Client: The target is UPF0102 protein MICA_514 from Micavibrio aeruginosavorus, or possibly one domain of it: MKKGEPDRYRRGMNAEFWAAVYLRVCGYRILERRCRTPVGEIDIVARRGKNLVFVEVKTRMDMVTALESISPTQRGRIVRAAQYYMARLRGEFDPRFDVIAIVPPFSLRHIRNAWDLSGAL

The starting minibinder is: SSELSKLGRLLMAQMFAAINGDEKEVERLFEEFKKLAAEVGIKIPKAKTFADFAESLVTQMAAVVMSDPENAEALLEDFFEKLDKIDEERRRQ

Predicted starting complex, target first:
């Protein structure tokens, strides 16, 4: 109950928290945060309709730098983690890989369809 | 300051209206926000899509919180309390 107050304040300082808030404002349902699988970790898993979106949150000097900071190897790991996650879901979903860039002093930008299932930008 | 508190409350109200899918309330609160921003000289970026609007809305709320977190403490507590209620309700679905 009141034990959560320091955690709530600390969460308000977390950039990943605001990325999740942004997604909720846009109508997404947050399914997982810091989703760990045997083959990799996904920062946020969200859903809106048939779109199942795997989101990487990056803090960088600009949007281009944020997108480029995610190496082909890292994109491949995220794709494999997403496939692992989807294999355990009921129903059919359209997977999408997004980036939410947090640019200092504080700007939030949403880069939709940053790469596909092949890992290609 | 008192103006930052008013802006923060309007931003919070807009975010919860959007999360709840109340499009008319979002529009009404945005008009109120524009009036207050104009009175204090804050420029609102032009948004072509709702996603651009949402980026701006969350950016401004986070900026209010991060600029002076101790003055934003009550606002944050109320904000998280309401988010937790929504999360609890959605888990029951």
């Amino acid at each position: 109950m009141k034990k959560g107050e320091p955690d709530r304040y600390r969460r308000g300082m977390n950039a990943e928290f605001w990325a999740a808030v942004y997604l909720r404002v846009c109508g997404y349902r947050i399914l997982e945060r810091r989703c760990r699988t045997p083959v990799g970790e996904i920062d946020i898993v969200a859903r809106r309709g048939k779109n199942l979106v795997f989101v990487e949150v990056k803090t960088r000097m600009d949007m281009v730098t944020a997108l480029e900071s995610i190496s082909p190897t890292q994109r491949g790991r995220i794709v494999r983690a997403a496939q692992y996650y989807m294999a355990r879901l009921r129903g059919e979903f359209d997977p999408r890989f997004d980036v939410i860039a947090i640019v200092p002093p504080f700007s939030l930008r949403h880069i939709r369809n940053a790469w596909d299932l092949s890992g290609a930008l | 300051s008192s103006e930052l508190s008013k802006l923060g409350r309007l931003l919070m109200a807009q975010m919860f209206a959007a999360i709840n899918g109340d499009e008319k309330e979002v529009e009404r609160l945005f008009e109120e926000f524009k009036k207050l921003a104009a009175e204090v000289g804050i420029k609102i970026p032009k948004a072509k899509t709702f996603a651009d609007f949402a980026e701006s809305l969350v950016t401004q709320m986070a900026a209010v919180v991060m600029s002076d977190p101790e003055n934003a403490e009550a606002l944050l507590e109320d904000f998280f309390e309401k988010l937790d209620k929504i999360d609890e309700e959605r888990r029951r679905q």

Consultant: All structures and binding outcomes here are computed, and none is measured.

Client: The first design makes Met66→Phe and Leu76→Trp in the binder. Met66, on helix 3, lies against the target's Met13 and Phe106, and Leu76, on helix 4, against its Tyr9 and Gly12. True or false: these mutations strengthen predicted binding.

Consultant: False; predicted binding gets much weaker, and the model cannot place the binder reliably. Both mutations swap an aliphatic side chain for a larger, rigid aromatic one, so crowding is plausible at either site. The starting sequence remains our reference, the best design so far.

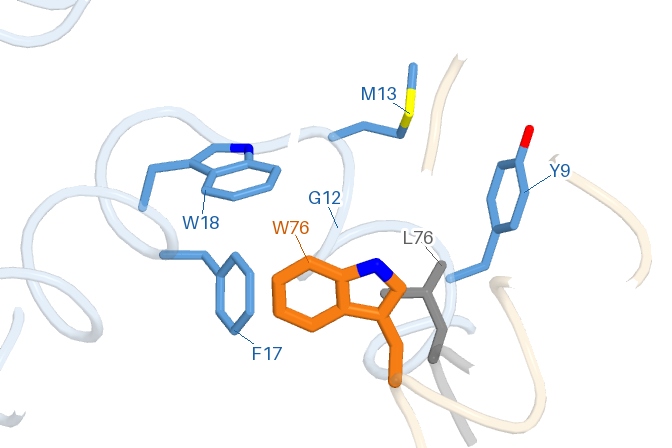
Leu76→Trp near the target's Tyr9, Gly12, Met13, Phe17 and Trp18, with the old side chain gray, the new one orange and target residues blue. In every panel, a dashed line is a polar contact in that particular model; a bond that most other predictions lack is treated as absent in the text.

Client: The binder's Asp87, on helix 4, forms a salt bridge with the target's Arg24. What happens to binding if we go with Asp87→Ala and, at the Met13 and Phe106 contact, Met66→Ile?

Consultant: Predicted binding gets far weaker, with no dependable arrangement of the complex. Alanine cannot form the salt bridge, and branched isoleucine lacks methionine's flexible reach. Either could be responsible.

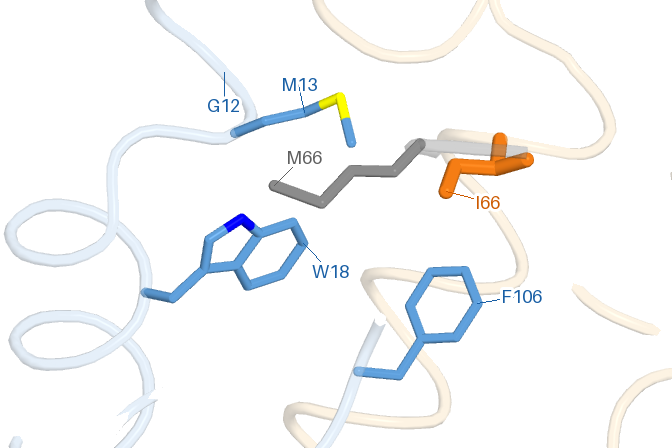
Met66→Ile beside the target's Gly12, Met13, Trp18 and Phe106.

Client: Phe79, on the binder's helix 4, rests on the target's Phe17 and Val21, while Asp87 pairs with Arg24. What is the expected affinity change for the Phe79→Tyr, Asp87→Arg variant?

Consultant: A large predicted decrease, and the binder's position becomes uncertain. Arginine at 87 would face another positive charge, turning attraction into repulsion. Tyrosine may also push a hydroxyl into a greasy contact with nothing to hydrogen-bond to.

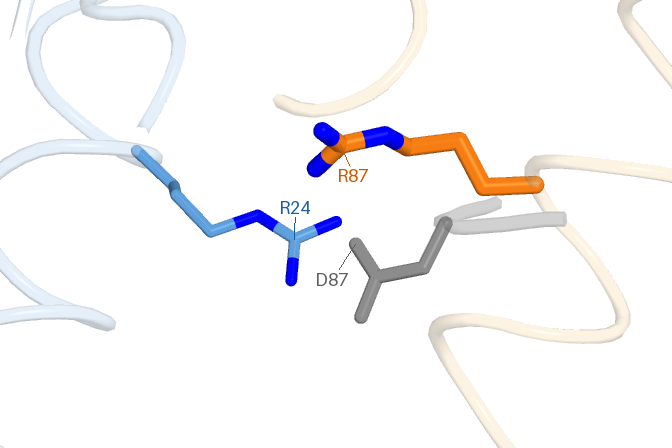
Asp87→Arg overlaid on the reference pose, with the target's Arg24.

Client: On the binder's helix 3, Ala51 only grazes the target's Tyr22 and Arg112, and Phe53 has no consistent target contact. Hypothetically, would Ala51→Val with Phe53→Tyr make binding worse or better?

Consultant: Much better, according to the prediction, so this becomes the reference. Val51 still only grazes the same residues, and Tyr53 makes no lasting contact. Elsewhere, the binder's Phe50 gains the target's Cys26, while its Asp84 loses a salt bridge to the target's Arg8. Helix 3 may sit a little differently, but the contacts don't explain so large a gain, and neither mutation can be credited alone.

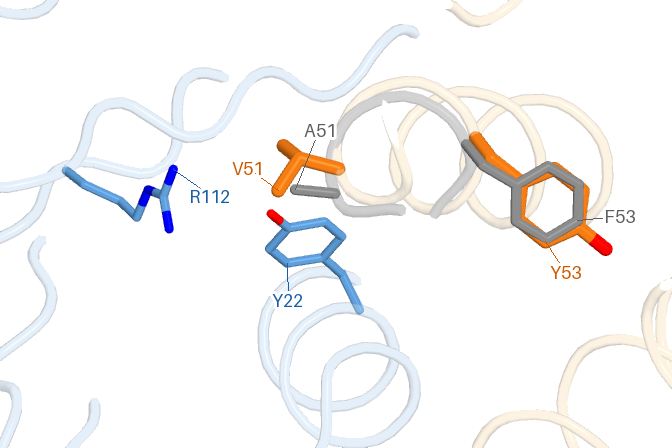
Ala51→Val and Phe53→Tyr, with the target's Tyr22 and Arg112.

Client: Now carrying Val51 and Tyr53, the binder has Ile19, on helix 1, against the target's Arg24 and Val25. Its Glu55, on helix 3, touches the target's Tyr22, Leu108 and Arg109 and hydrogen-bonds to the His110 backbone. Determine whether binding rises after Ile19→Val and Glu55→Asn.

Consultant: No, it falls sharply in the prediction, and no trustworthy pose emerges. Both side chains get shorter. Valine may cover Val25 less well, and asparagine may not reproduce glutamate's contacts, though this pair cannot separate the effects.

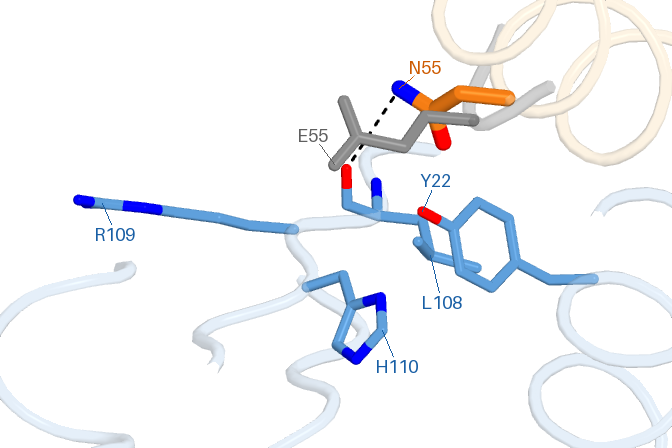
Glu55→Asn among the target's Tyr22, Leu108, Arg109 and His110.

Client: The binder's Ala62, on helix 3, sits against the target's Trp18, and Leu83, on helix 4, brushes its Arg24. True or false: Ala62→Gln with Leu83→Trp strengthens binding.

Consultant: False; modelled binding gets much weaker, without a settled pose. An alanine touching an aromatic ring often marks a close approach with little spare room. A longer, polar glutamine could hold the surfaces apart, and tryptophan's bulk at 83 could do the same.

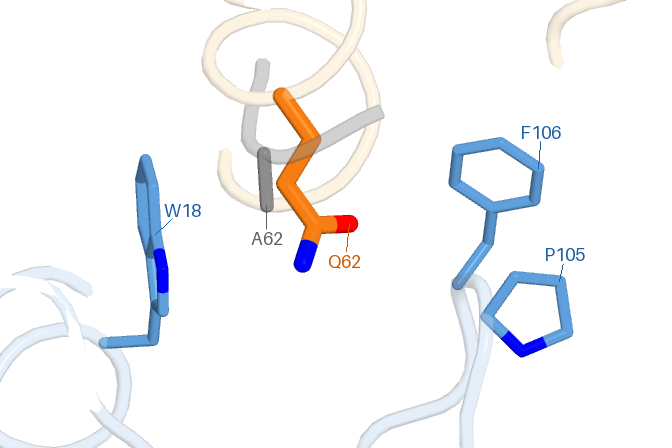
Ala62→Gln near the target's Trp18, Pro105 and Phe106.

Client: In the reference, Leu57 on helix 3 just reaches the target's Val25, and Leu76 contacts its Tyr9. What happens to binding if we go with Leu57→Ile and Leu76→Phe?

Consultant: It is predicted to weaken greatly, and the docking becomes unreliable. Both aromatic replacements at 76 have now appeared in much poorer designs, which suggests limited room there. Still, isoleucine favors helices less than leucine does, so position 57 could contribute.

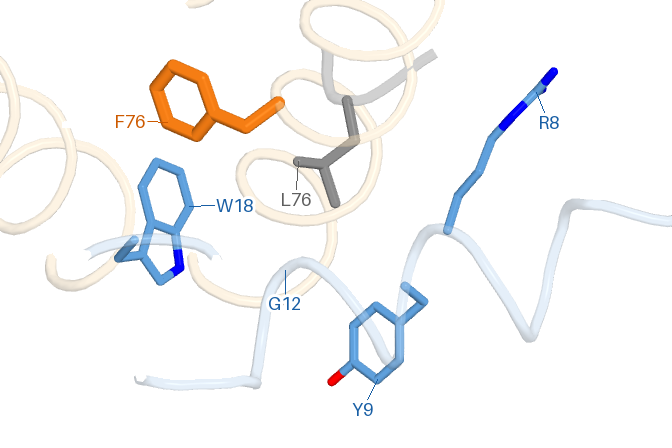
Leu76→Phe overlaid on the reference pose, with the target's Arg8, Tyr9, Gly12 and Trp18.

Client: The binder's Ala54, on helix 3, lies against the target's Tyr22, while Glu73, on helix 4, makes no regular target contact. What is the expected affinity change for the Ala54→Asp, Glu73→Tyr variant?

Consultant: A steep computed decrease, with no convincing placement of the binder. I suspect Asp54 more, since burying a carboxylate against a ring means shedding water without gaining a countercharge. A role for Tyr73 cannot be excluded.

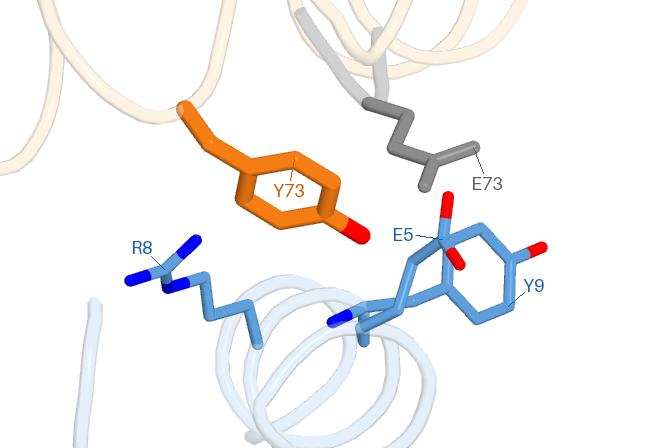
Glu73→Tyr overlaid on the reference pose, near the target's Glu5, Arg8 and Tyr9.

Client: Take the binder's Ile19 again, on the target's Arg24 and Val25, and Glu55, spanning Tyr22, Leu108, Arg109 and the His110 backbone. Hypothetically, would Ile19→Val with Glu55→Lys make binding worse or better?

Consultant: Far worse in the model, which again finds no reliable pose. Lysine would bring positive charge close to the target's Arg109. But Val19 is common to this design and the Asn55 one, so lost packing from helix 1 could also account for both.

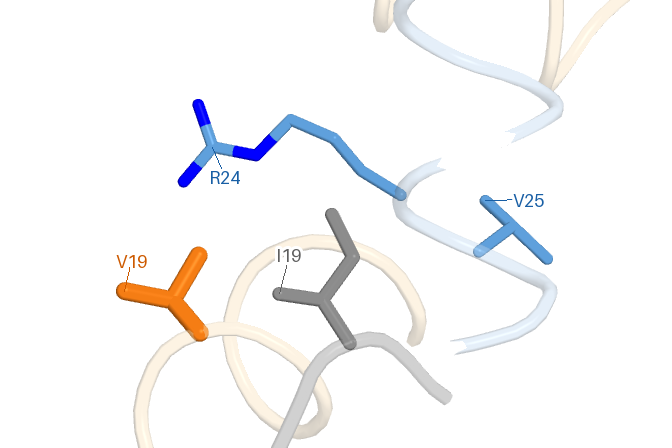
Ile19→Val overlaid on the reference pose, beside the target's Arg24 and Val25.

Client: Glu55 has those same contacts in the reference, and Glu73 has none that persist. Determine whether binding rises after Glu55→Ser and Glu73→Gln in the binder.

Consultant: No, predicted binding falls a long way. Ser55 gives up glutamate's contacts and hydrogen-bonds to the target's Leu108 backbone, a bond the binder's Thr59 loses. Gln73 stays off the target. The binder's Met15 and Val58 gain the target's Val21, and Leu83 settles onto its Arg24. Serine may pack poorly at 55 or loosen the helix, but these shifts don't clearly explain the size of the drop.

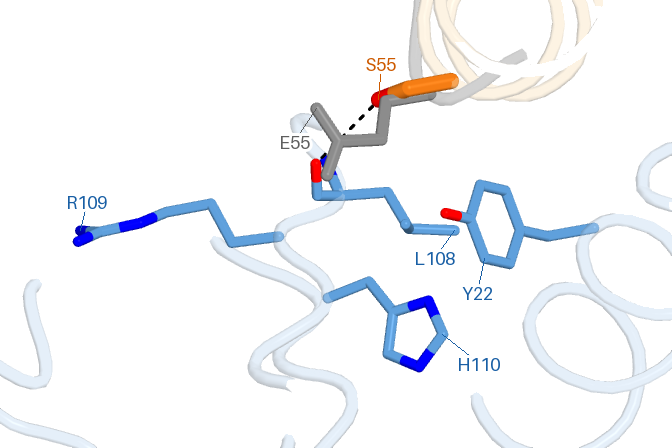
Glu55→Ser with the target's Tyr22, Leu108, Arg109 and His110.

Client: On the binder's helix 3, Met61 leans on the target's Trp18, and Leu57 lightly touches its Val25. True or false: Leu57→Met with Met61→Ala strengthens binding.

Consultant: False; predicted binding gets weaker. Ala61 scarcely reaches Trp18, and Met57 keeps no target contact. The binder's Asp84 regains its salt bridge with the target's Arg8, apparently without making up the difference. Leaving the tryptophan less covered is a likely cost.

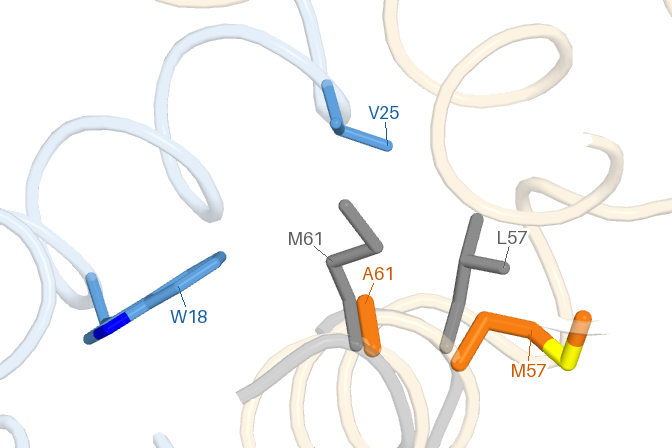
Met61→Ala and Leu57→Met, with the target's Trp18 and Val25.

Client: The binder's Phe79 covers the target's Phe17 and Val21, and Asp87 holds its salt bridge to Arg24. What happens to binding if we go with Phe79→Leu and Asp87→Trp?

Consultant: Modelled binding gets much weaker, and the complex has no well-defined pose. Leucine loses the ring contact with Phe17, and tryptophan loses the charge pairing. Every replacement of Asp87 has accompanied a large drop, consistent with that salt bridge mattering, though each came with a second mutation.

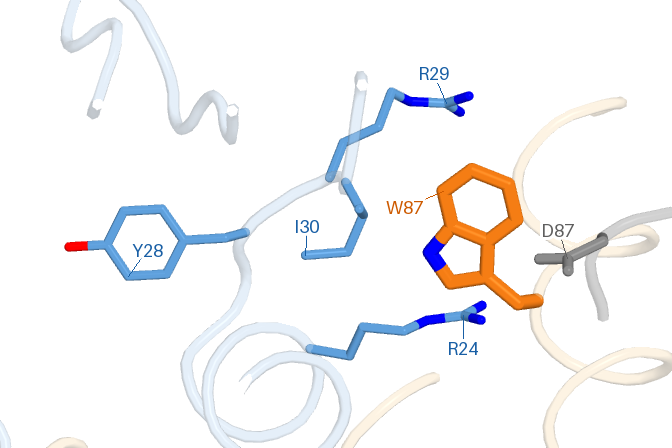
Asp87→Trp overlaid on the reference pose, near the target's Arg24, Tyr28, Arg29 and Ile30.

Client: Phe80, on the binder's helix 4, contacts the target's Arg8, Arg11 and Phe17, and Glu55 still meets Tyr22, Leu108, Arg109 and the His110 backbone. What is the expected affinity change for the Glu55→Ala, Phe80→Lys variant?

Consultant: A predicted increase, making this the reference. Ala55 keeps only Tyr22, and Lys80 only Phe17. The binder's Val51 now packs against the target's Tyr22, Ala54 against Val25, and Val58 against Val21. Phe50 loses Cys26, and Thr59 loses its hydrogen bond to Leu108.

Small, helix-friendly alanine may let helix 3 nestle closer, in a way that polar serine does not, although Lys80 could equally contribute. Evidently the model can do without glutamate's hydrogen bond here, so its loss alone is a poor explanation for the earlier drops.

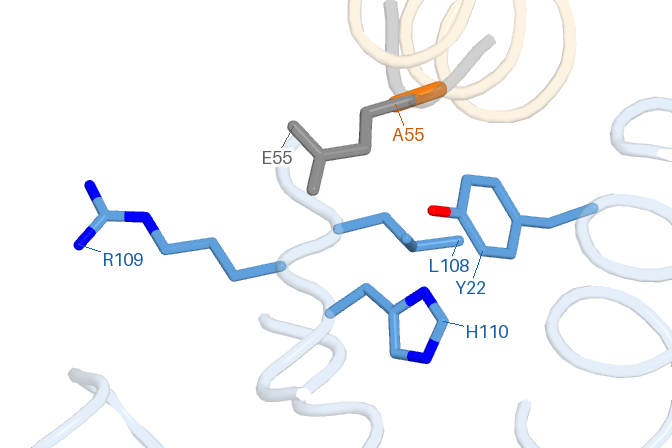
Glu55→Ala beside the target's Tyr22, Leu108, Arg109 and His110.

Client: With Ala55 and Lys80 carried forward too, the binder's Val58 sits among the target's Trp18, Val21 and Tyr22, and Lys80 touches Phe17. Hypothetically, would Val58→Glu with Lys80→Arg make binding worse or better?

Consultant: Much worse, by prediction, with no credible pose. Lysine to arginine preserves the charge, whereas Glu58 puts a carboxylate in the middle of a hydrophobic patch. That makes Glu58 the likelier cause.

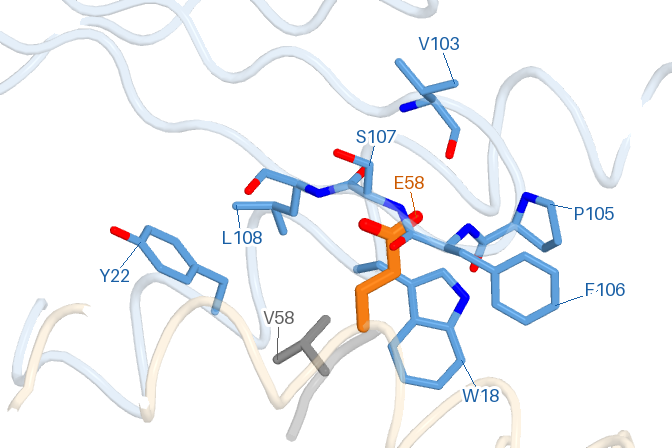
Val58→Glu with the target's Trp18, Tyr22, Val103, Pro105, Phe106, Ser107 and Leu108.

Client: On the binder's helix 3, Phe50 rests on the target's Val25, and Met61 on its Trp18. Determine whether binding rises after Phe50→Thr and Met61→Ile.

Consultant: No, computed binding falls heavily. Thr50 no longer holds any target contact, while Ile61 still meets Trp18 and the binder's Met15 picks up the target's Val21. Losing the ring over Val25 is the most visible cost, though isoleucine may also fit Trp18 less well than methionine.

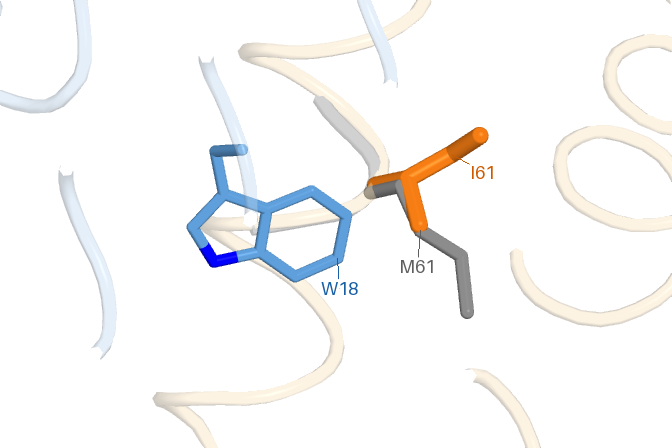
Met61→Ile against the target's Trp18.

Client: The binder's Ala55 touches the target's Tyr22, and Lys82, on helix 4, has no stable target contact. True or false: Ala55→Lys with Lys82→Tyr strengthens binding.

Consultant: False; predicted binding gets far weaker, and the binder's placement is unresolved. Both designs with Lys55 fare badly, suggesting that a long, positive side chain suits this spot poorly. Tyr82 might also disturb the binder itself.

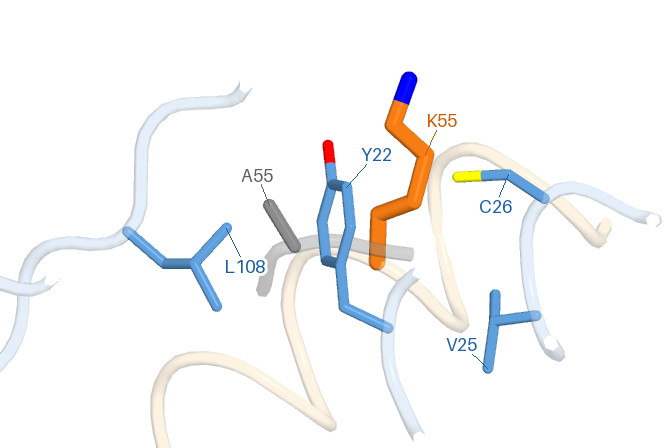
Ala55→Lys near the target's Tyr22, Val25, Cys26 and Leu108.

Client: Which design is best overall?

Consultant: The one carrying Ala51→Val, Phe53→Tyr, Glu55→Ala and Phe80→Lys. It is predicted to bind far better than the start, with a confidently modelled interface. Its sequence is: SSELSKLGRLLMAQMFAAINGDEKEVERLFEEFKKLAAEVGIKIPKAKTFVDYAASLVTQMAAVVMSDPENAEALLEDFKEKLDKIDEERRRQ

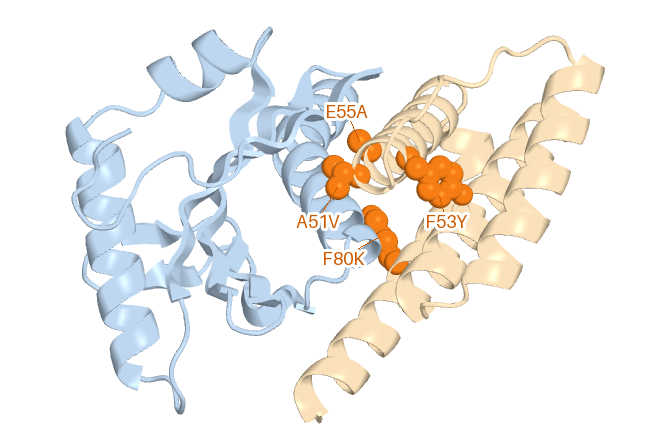
The whole final complex, with the target pale blue, the binder pale orange and side chains that differ from the start as orange spheres.

Client: So what does this target want from a binder?

Consultant: The predictions favor close, nonpolar coverage of the target helix bearing Phe17, Trp18, Val21, Tyr22 and Val25. On the binder's helix 3, that means compact Val51, Ala54 and Ala55 against Tyr22, Val58 at the center, and Met61, Ala62 and Val65 around Trp18. Thr59 meets the target strand from Phe106 to Leu108, while the larger hydrophobic Met15, Ile19 and Phe50 cover Val25.

From helix 4, Leu76, Phe79, Lys80 and Leu83 surround the target's Phe17. At the edge, negatively charged Asp87 pairs with the target's Arg24, and the binder's Arg90 hydrogen-bonds to the Tyr28 backbone.

The predictions argue against charge at binder positions 54 and 58, long or polar replacements at 55 and 62, aromatic bulk at 76, trimming 19, 50 or 61, and replacing Phe79 or Asp87. Because all the mutations come in pairs, each of these preferences remains an inference.